User: The target is a RelE/StbE family addiction module toxin from Parabacteroides: MEIVWSSFATEGLFSILEYVETDFGSRVSQRVYTDIMGYIETLTKFPNLGIHDDIFSTETLEVRYLLCKQNIIYYLIYKETIYLLSIANSNQSSDRIRKVIADYLRLYK

The starting antibody Fv, numbered sequentially along each chain, is: VH: EVQLEESGPELVKPGASVKISCKASGYFFPVYQMNWLRQKPGQGLEWIGWVRADFINYNEKFKDKATLTADTSSSIVYMHLSSLTSDDNAVYFCTRHRHHRGFDYWGEGTLLTVSS VL: DILMTQTPLSLPVSLGDQASISCRSSQSLINEYGNNRLEWYLQKPGQSPTLLIYKGSNRHSGVPDRFSGSGSGTDFTLKISRVEAEDLGVYYCFQSVNDMYTFGAGTKLEVK

Backbone model:
Amino acid sequence: MEIVWSSFATEGLFSILEYVETDFGSRVSQRVYTDIMGYIETLTKFPNLGIHDDIFSTETLEVRYLLCKQNIIYYLIYKETIYLLSIANSNQSSDRIRKVIADYLRLYK
Amino acid sequence: EVQLEESGPELVKPGASVKISCKASGYFFPVYQMNWLRQKPGQGLEWIGWVRADFINYNEKFKDKATLTADTSSSIVYMHLSSLTSDDNAVYFCTRHRHHRGFDYWGEGTLLTVSS
Amino acid sequence: DILMTQTPLSLPVSLGDQASISCRSSQSLINEYGNNRLEWYLQKPGQSPTLLIYKGSNRHSGVPDRFSGSGSGTDFTLKISRVEAEDLGVYYCFQSVNDMYTFGAGTKLEVK
Repeated sequence: MEIVWSSFATEGLFSILEYVETDFGSRVSQRVYTDIMGYIETLTKFPNLGIHDDIFSTETLEVRYLLCKQNIIYYLIYKETIYLLSIANSNQSSDRIRKVIADYLRLYK
Repeated sequence: EVQLEESGPELVKPGASVKISCKASGYFFPVYQMNWLRQKPGQGLEWIGWVRADFINYNEKFKDKATLTADTSSSIVYMHLSSLTSDDNAVYFCTRHRHHRGFDYWGEGTLLTVSS
Repeated sequence: DILMTQTPLSLPVSLGDQASISCRSSQSLINEYGNNRLEWYLQKPGQSPTLLIYKGSNRHSGVPDRFSGSGSGTDFTLKISRVEAEDLGVYYCFQSVNDMYTFGAGTKLEVK
């Protein structure tokens, strides 16, 4: 199954990696990158692996999330393609993340 | 310490192609955007595109002119410029863009001269 | 594309003067996190540009406090409280709010 990255998910990932490299060094940042990309690769084989999200899902759009340690990966499945909506550290404000996901979902209605 | 080393000046004929490089050191290469900019003689800065890990983004104006690649194991970004004309005469900068800052480290620039 | 308009294009000053450079964008530069994706750069003759200000108002490390950035959304200003000889050159504003990055045309700060 194909993976499509939203700009918000891409910028979220590299924001986390920059933070981690600055505070914990390059080896830790490389480990975080490898772990997150490994979870995303697993979705190509097991797209329903993530937890169903009742807040953002509709009758036509199923939103799921994966927990990768302190990082949350939100995605949806549409027409046999996986769309990455957000990658964020769990310490970020959930209200802001929810607003961004809601704005993104309007583009696929 | 962060360093960006660009390849040296290029003198080429019209219609040729050139590949210029930027070698990064002193940081974890895939985390940050490596950008290419163009500056024609006496003119301002133009953004060409960037590479970050497996992601590439281009200015639409340059999509048919420039091709960006990276060798992550060597920490080198390449820019291939095709079908050169005198309109491509410029200095080409590589520069790192941080998500939470800006262009904080710059190469010295690569002068490209296309002469007939 | 977001159009970045700098004024003035040329700014002659006497050393010690205050200088003010304007940058206006055709669209808001505020991203989803509420940050202005606006940066200021100085390019001295024969040199690579250097970062002065990021996120509209934050000074980059090592930049003297006589430089200040202000504004939000579409209207931004760079001020130099007391121009020194090392401040002469061309100033650029730059935006990275979307996938198509753009520079202003530049403002040349030069001695009268």

Reply: All structures and outcomes here are computed predictions, with no experimental check.

User: What does heavy-chain Y32W do to affinity for the target?

Reply: It reduces predicted affinity. Heavy-chain Tyr32, in CDR-H1, rests against Glu18 and Glu21 on a target helix and hydrogen bonds to the latter. The tryptophan mutant has no reliably modelled binding position, so it is only a guess that the larger ring fits poorly.

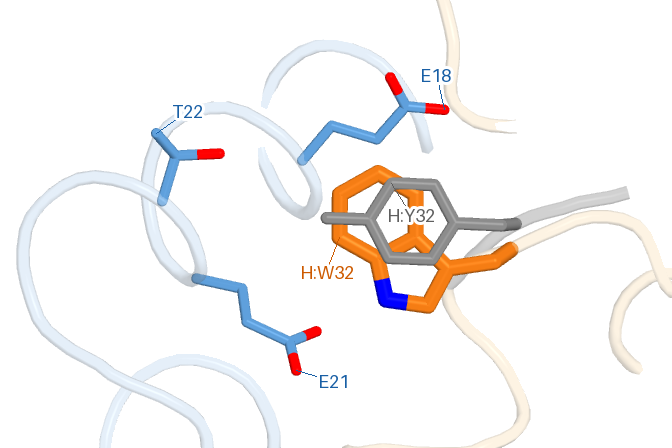
Heavy-chain Y32W is shown with the old side chain in gray, the new one in orange, and target Glu18, Glu21 and Thr22 in blue. Dashes in these pictures mark polar contacts in a single prediction; the text follows the consensus of the predictions, so the two can differ.

User: Does heavy-chain Y32F strengthen the antibody's hold on the target?

Reply: Yes, it strengthens predicted binding, and this mutant becomes the parent sequence. The ring still lies against target Glu18 and Glu21, without the hydrogen bond. Heavy-chain Phe28 gains a backbone hydrogen bond to target Ser26 and contact with target Tyr33, while heavy-chain His100 stops packing against target Glu18. Removing the hydroxyl may let the loop settle more favorably.

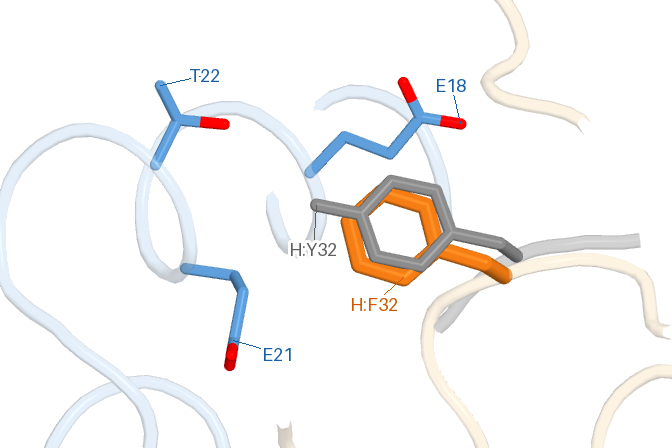
Heavy-chain Y32F is shown with target Glu18, Glu21 and Thr22.

User: Can the heavy-chain R52Q mutant out-bind the parent sequence?

Reply: No, it is predicted to fall far short. In the parent sequence, heavy-chain Arg52 of CDR-H2 lies against target Phe14. Glutamine is shorter and lacks the positive charge that can favor an aromatic neighbor. That may matter, but the mutant's placement is too uncertain to tell.

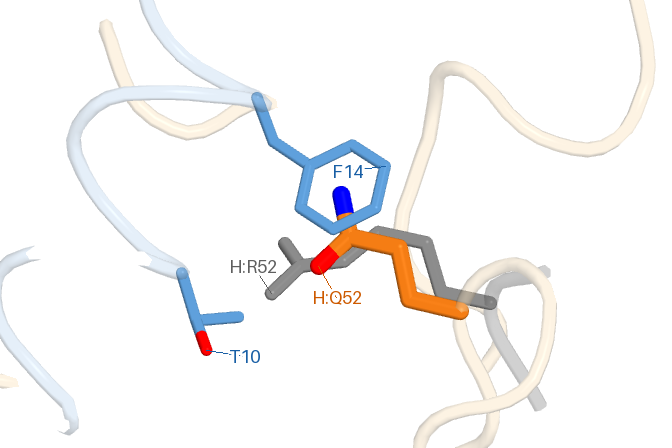
Heavy-chain R52Q is shown with target Thr10 and Phe14.

User: Is the heavy-chain F28G mutant better, worse or a tie?

Reply: Worse, by prediction. Heavy-chain Phe28, in CDR-H1, covers target Ser26, Ser29, Gln30 and Tyr33, with backbone hydrogen bonds to target Glu21 and Ser26. Glycine keeps only the bond to Glu21. Elsewhere, heavy-chain Asp54 gains a hydrogen bond to target Tyr33 and heavy-chain Arg98 loses one to target Thr22. Losing the ring's broad contact is probably the main cost.

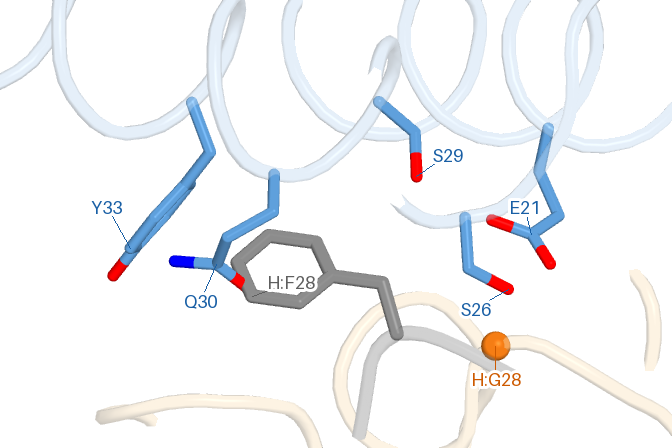
Heavy-chain F28G is shown with target Glu21, Ser26, Ser29, Gln30 and Tyr33.

User: Would dropping heavy-chain D54F from the panel mean missing a better binder?

Reply: Yes, it is predicted to bind better, and it joins the parent sequence. Heavy-chain Asp54, in CDR-H2, has no consistent partner on the target, whereas phenylalanine reaches target Trp5 and Met37. Heavy-chain Pro30 also comes against target Tyr33. The gain plausibly comes from covering a hydrophobic patch that a short, charged side chain cannot use.

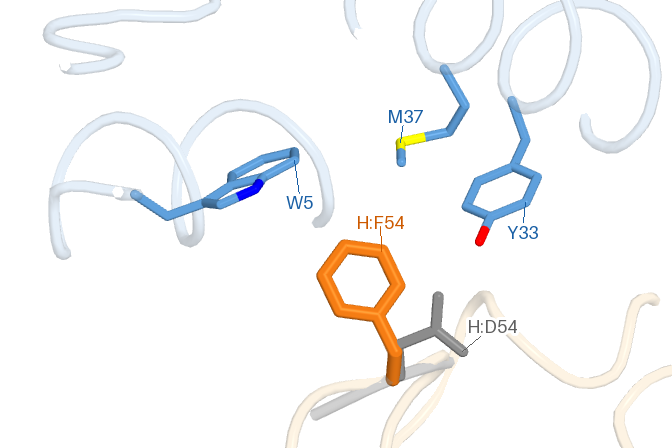
Heavy-chain D54F is shown with target Trp5, Tyr33 and Met37.

User: What does heavy-chain F32I do to affinity?

Reply: It reduces computed affinity. Heavy-chain Phe32 contacts target Glu18 and Glu21, but isoleucine only grazes Glu18. Heavy-chain Pro30 and Val31 also lose their respective contacts with target Tyr33 and Glu18. A shorter, branched side chain seems to support this loop less well than a flat ring.

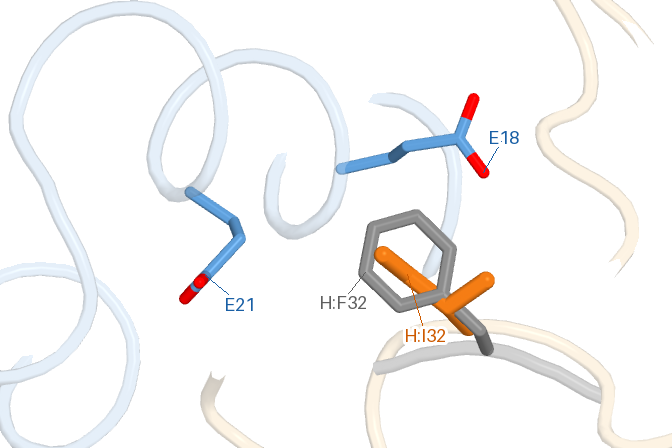
Heavy-chain F32I is shown with target Glu18 and Glu21.

User: Does heavy-chain R52Y strengthen the hold on the target?

Reply: No, predicted binding gets much weaker. Heavy-chain Arg52 leans on target Phe14, and with tyrosine there is no dependable complex to inspect. An aromatic ring apparently cannot stand in for arginine's flexible reach or charge, even beside another aromatic residue.

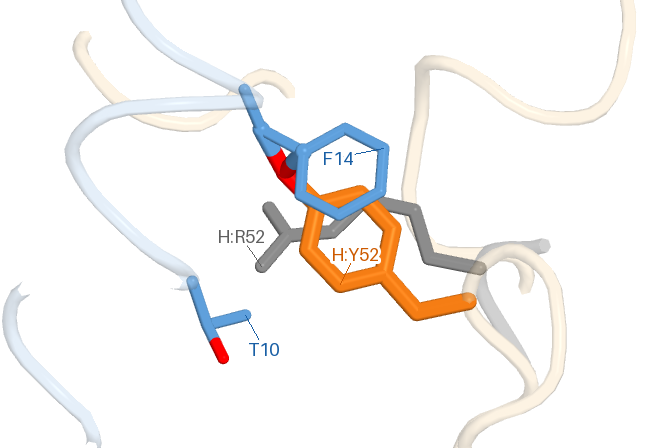
Heavy-chain R52Y is shown with target Thr10 and Phe14.

User: Can the heavy-chain F32Y mutant out-bind the parent sequence?

Reply: No, it falls short in the predictions. Tyrosine keeps the contacts with target Glu18 and Glu21 and restores the hydrogen bond to Glu21. Heavy-chain His100 gains hydrogen bonds to target Ser15 and Glu18 and packs against the latter, but heavy-chain Pro30 leaves target Tyr33. Extra hydrogen bonds need not help, perhaps because polar groups must give up water to form them.

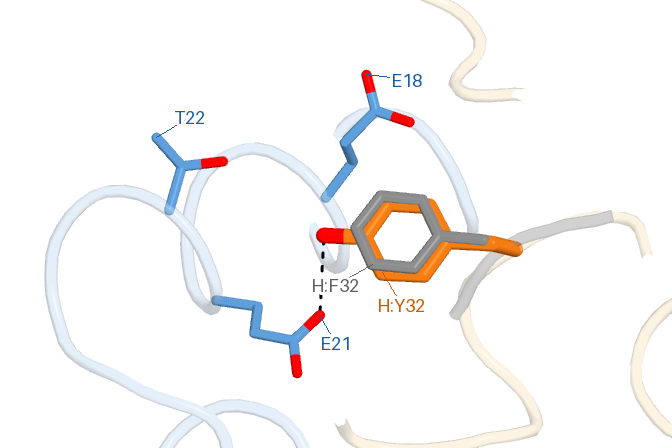
Heavy-chain F32Y is shown with target Glu18, Glu21 and Thr22.

User: How would you tag heavy-chain F28N: better, worse or tie?

Reply: Worse, by a large predicted margin. Heavy-chain Phe28 spans target Ser26, Ser29, Gln30 and Tyr33, a surface that small, polar asparagine probably suits poorly. The mutant cannot be placed with confidence, so its contacts are unknown.

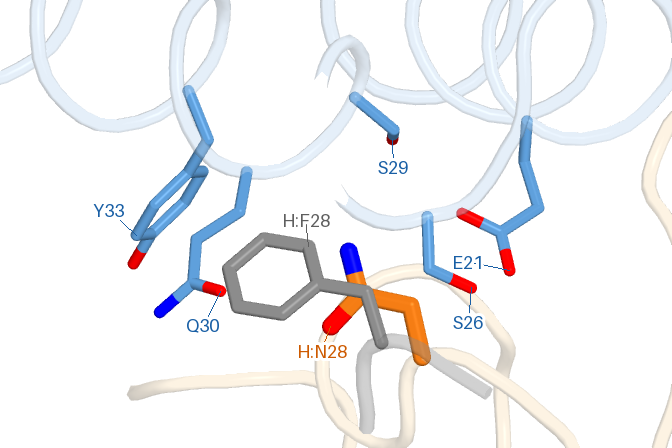
Heavy-chain F28N is shown with target Glu21, Ser26, Ser29, Gln30 and Tyr33.

User: If I drop heavy-chain R98G, do I miss a better binder?

Reply: Yes, it is expected to bind better, and it is carried into the parent sequence. Heavy-chain Arg98, in CDR-H3, hydrogen bonds to target Thr22, while glycine merely brushes target Glu18. Heavy-chain Phe32 also loses contact with target Glu21. However, heavy-chain His99 gains a hydrogen bond to target Glu11 and packing against target Glu11 and Ser15. Glycine may give its neighbor the room or flexibility to reach the helix.

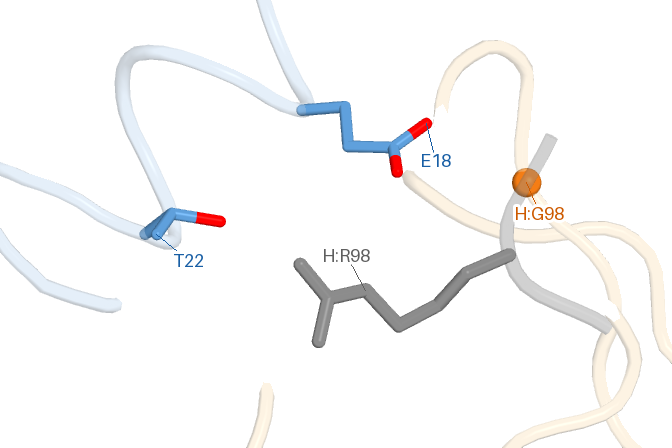
Heavy-chain R98G is shown with target Glu18 and Thr22.

User: How does heavy-chain F55Y affect affinity?

Reply: It lowers predicted affinity. Heavy-chain Phe55, in CDR-H2, sits against target Trp5, Thr10 and Phe14. Tyrosine adds a hydrogen bond to Thr10 but loses Trp5. Heavy-chain Phe54 also loses target Trp5, heavy-chain Ala53 loses target Tyr33, and heavy-chain His99 loses its hydrogen bond to target Glu11. Accommodating the hydroxyl appears to disturb the surrounding packing.

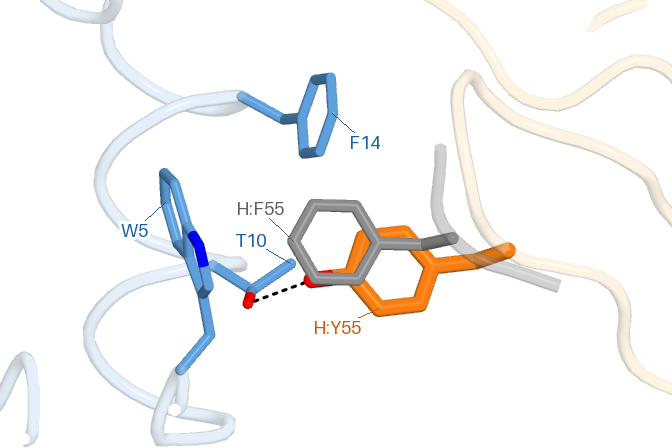
Heavy-chain F55Y is shown with target Trp5, Thr10 and Phe14.

User: Does heavy-chain H99Q strengthen binding?

Reply: No, predicted binding stays roughly where it is, and the parent sequence keeps histidine. Glutamine preserves the packing against target Glu11 and Ser15 and the backbone hydrogen bond to target Glu18. Its bond to Glu11 goes to that residue's backbone, and it adds contact with target Phe14. Other changes may offset this: heavy-chain Arg52 loses its salt bridge to target Glu11, heavy-chain Ala53 leaves target Tyr33, and light-chain Glu32 approaches the similarly charged target Glu11.

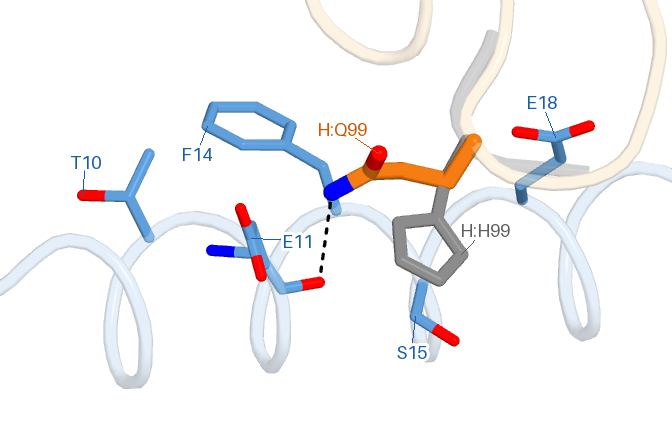
Heavy-chain H99Q is shown with target Glu11, Phe14, Ser15 and Glu18.

User: Can the heavy-chain V31M mutant out-bind the parent sequence?

Reply: No, its computed binding falls far short. Heavy-chain Val31, in CDR-H1, nestles against target Leu17 and Glu18. Methionine may be too long for that space, although the mutant yields no trustworthy arrangement in which to confirm crowding.

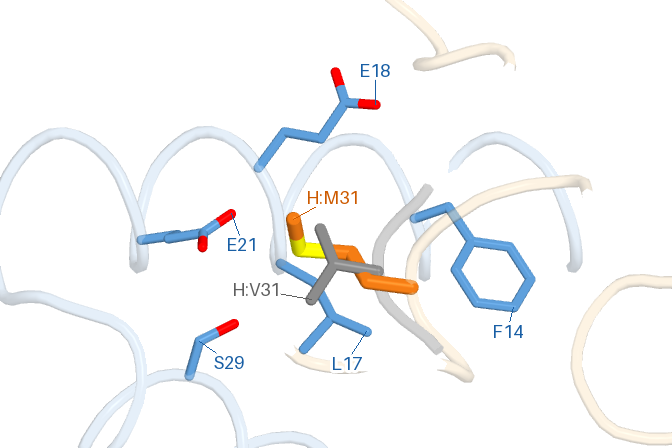
Heavy-chain V31M is shown with target Phe14, Leu17, Glu18, Glu21 and Ser29.

User: Which tag fits heavy-chain F32L: better, worse or tie?

Reply: Worse, as modelled. Leucine contacts target Glu18 just as phenylalanine does. Heavy-chain His100 loses a hydrogen bond to the backbone of target Ser15, yet heavy-chain His99 gains contact with target Phe14, and heavy-chain Arg101 gains packing and a salt bridge with target Glu18. These contacts do not readily explain the decline.

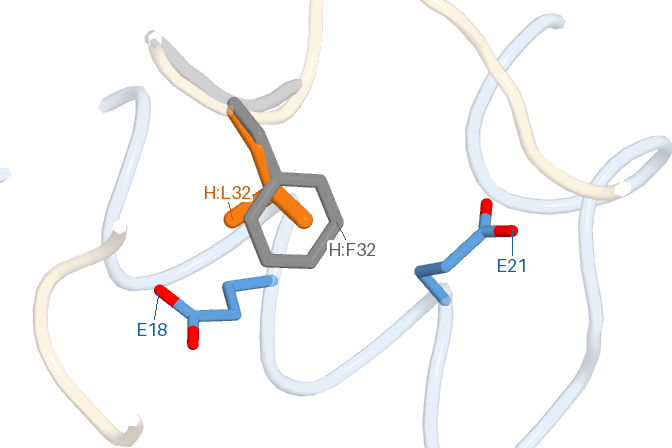
Heavy-chain F32L is shown with target Glu18 and Glu21.

User: Would leaving out heavy-chain R52E mean missing a better binder?

Reply: No, drop it; predicted binding declines sharply. Heavy-chain Arg52 forms a salt bridge with target Glu11 and lies against target Phe14. Glutamate would presumably turn that attraction into repulsion, though where this mutant sits is unresolved. Uncharged replacements also fare badly here, so repulsion is unlikely to be the whole explanation.

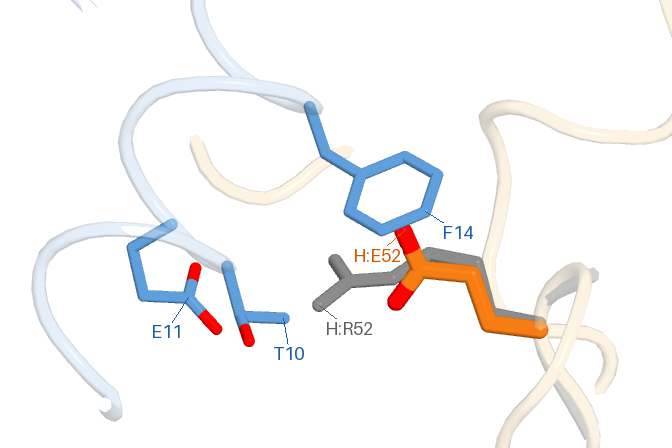
Heavy-chain R52E is overlaid on the parent sequence's pose, with target Thr10, Glu11 and Phe14.

User: What does light-chain E32Q do to affinity?

Reply: It leaves predicted affinity about the same, so the parent sequence stays. Light-chain Glu32, in CDR-L1, touches target Phe8, and the similarly shaped glutamine does too. The contact seems not to depend on charge.

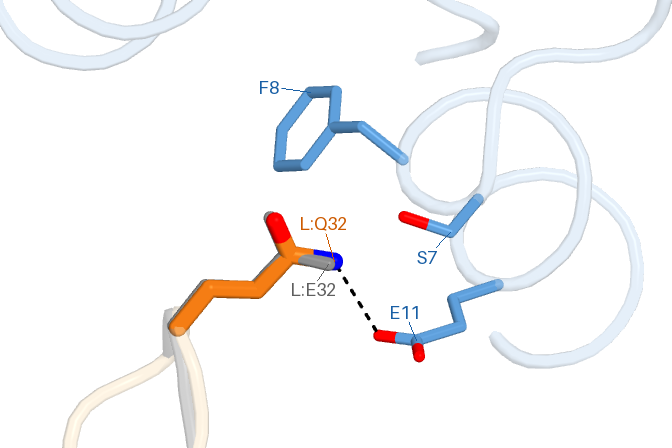
Light-chain E32Q is shown with target Ser7, Phe8 and Glu11.

User: Does heavy-chain F28Q tighten the hold on the target?

Reply: No, modelled binding gets much weaker. Glutamine keeps the backbone hydrogen bond to target Glu21 and contact with target Ser26, but loses the bond to Ser26 and the packing against target Ser29, Gln30 and Tyr33. Heavy-chain Ala53 also leaves target Tyr33, while light-chain Glu32 gains a backbone hydrogen bond to target Arg96. As with asparagine, a polar amide seems a poor substitute for the ring.

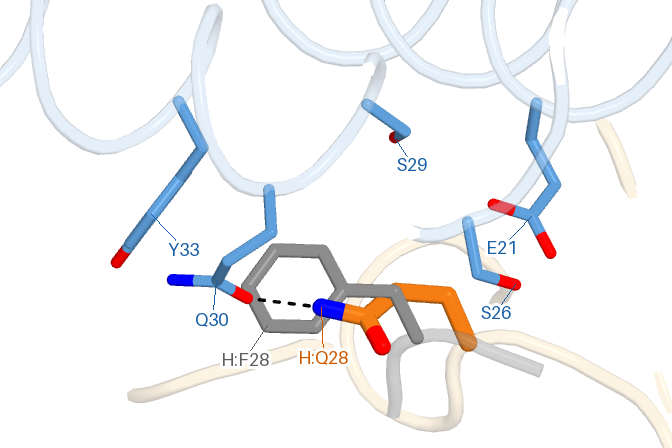
Heavy-chain F28Q is shown with target Glu21, Ser26, Ser29, Gln30 and Tyr33.

User: Which design comes out best overall?

Reply: The heavy-chain Y32F/D54F/R98G mutant, which is predicted to bind far better than the starting antibody and has a confidently modelled interface. Its sequence is: VH: EVQLEESGPELVKPGASVKISCKASGYFFPVFQMNWLRQKPGQGLEWIGWVRAFFINYNEKFKDKATLTADTSSSIVYMHLSSLTSDDNAVYFCTRHGHHRGFDYWGEGTLLTVSS VL: DILMTQTPLSLPVSLGDQASISCRSSQSLINEYGNNRLEWYLQKPGQSPTLLIYKGSNRHSGVPDRFSGSGSGTDFTLKISRVEAEDLGVYYCFQSVNDMYTFGAGTKLEVK

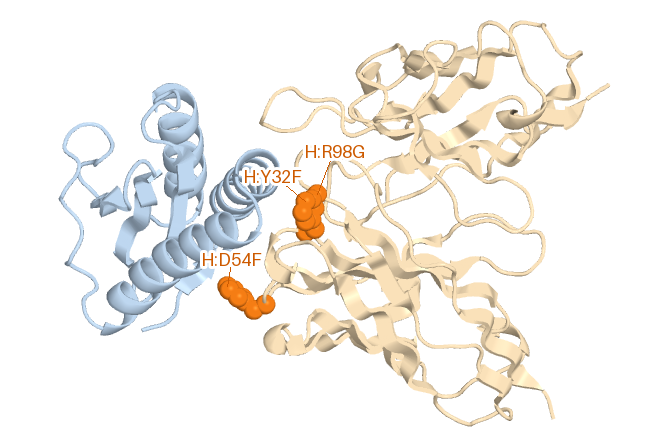
The whole final complex is shown with the target in pale blue, the antibody in pale orange and the side chains that differ from the start as orange spheres.

User: What does this target want from a binder?

Reply: The predictions favor an interface carried mainly by the heavy-chain loops, with phenylalanine at four positions. Heavy-chain Phe28 covers the target helix from Ser26 to Tyr33, heavy-chain Phe32 meets target Glu18, and heavy-chain Phe54 and Phe55 together cover target Trp5, Thr10, Phe14 and Met37. They also favor compact heavy-chain Val31 beside target Leu17, and long, positive heavy-chain Arg52 beside target Glu11 and Phe14.

In CDR-H3, they prefer glycine to arginine at heavy-chain position 98, with polar heavy-chain His99 and His100 hydrogen bonding along target Glu11, Ser15 and Glu18. Glutamine is tolerated at heavy-chain position 99 and light-chain position 32, without clear benefit.

Among heavy-chain replacements, the predictions argue against glycine or amides at 28, methionine at 31, tryptophan or branched aliphatic residues at 32, and glutamine, tyrosine or glutamate at 52. They also disfavor tyrosine at heavy-chain positions 32 and 55, even though its hydroxyl finds a hydrogen bond at both.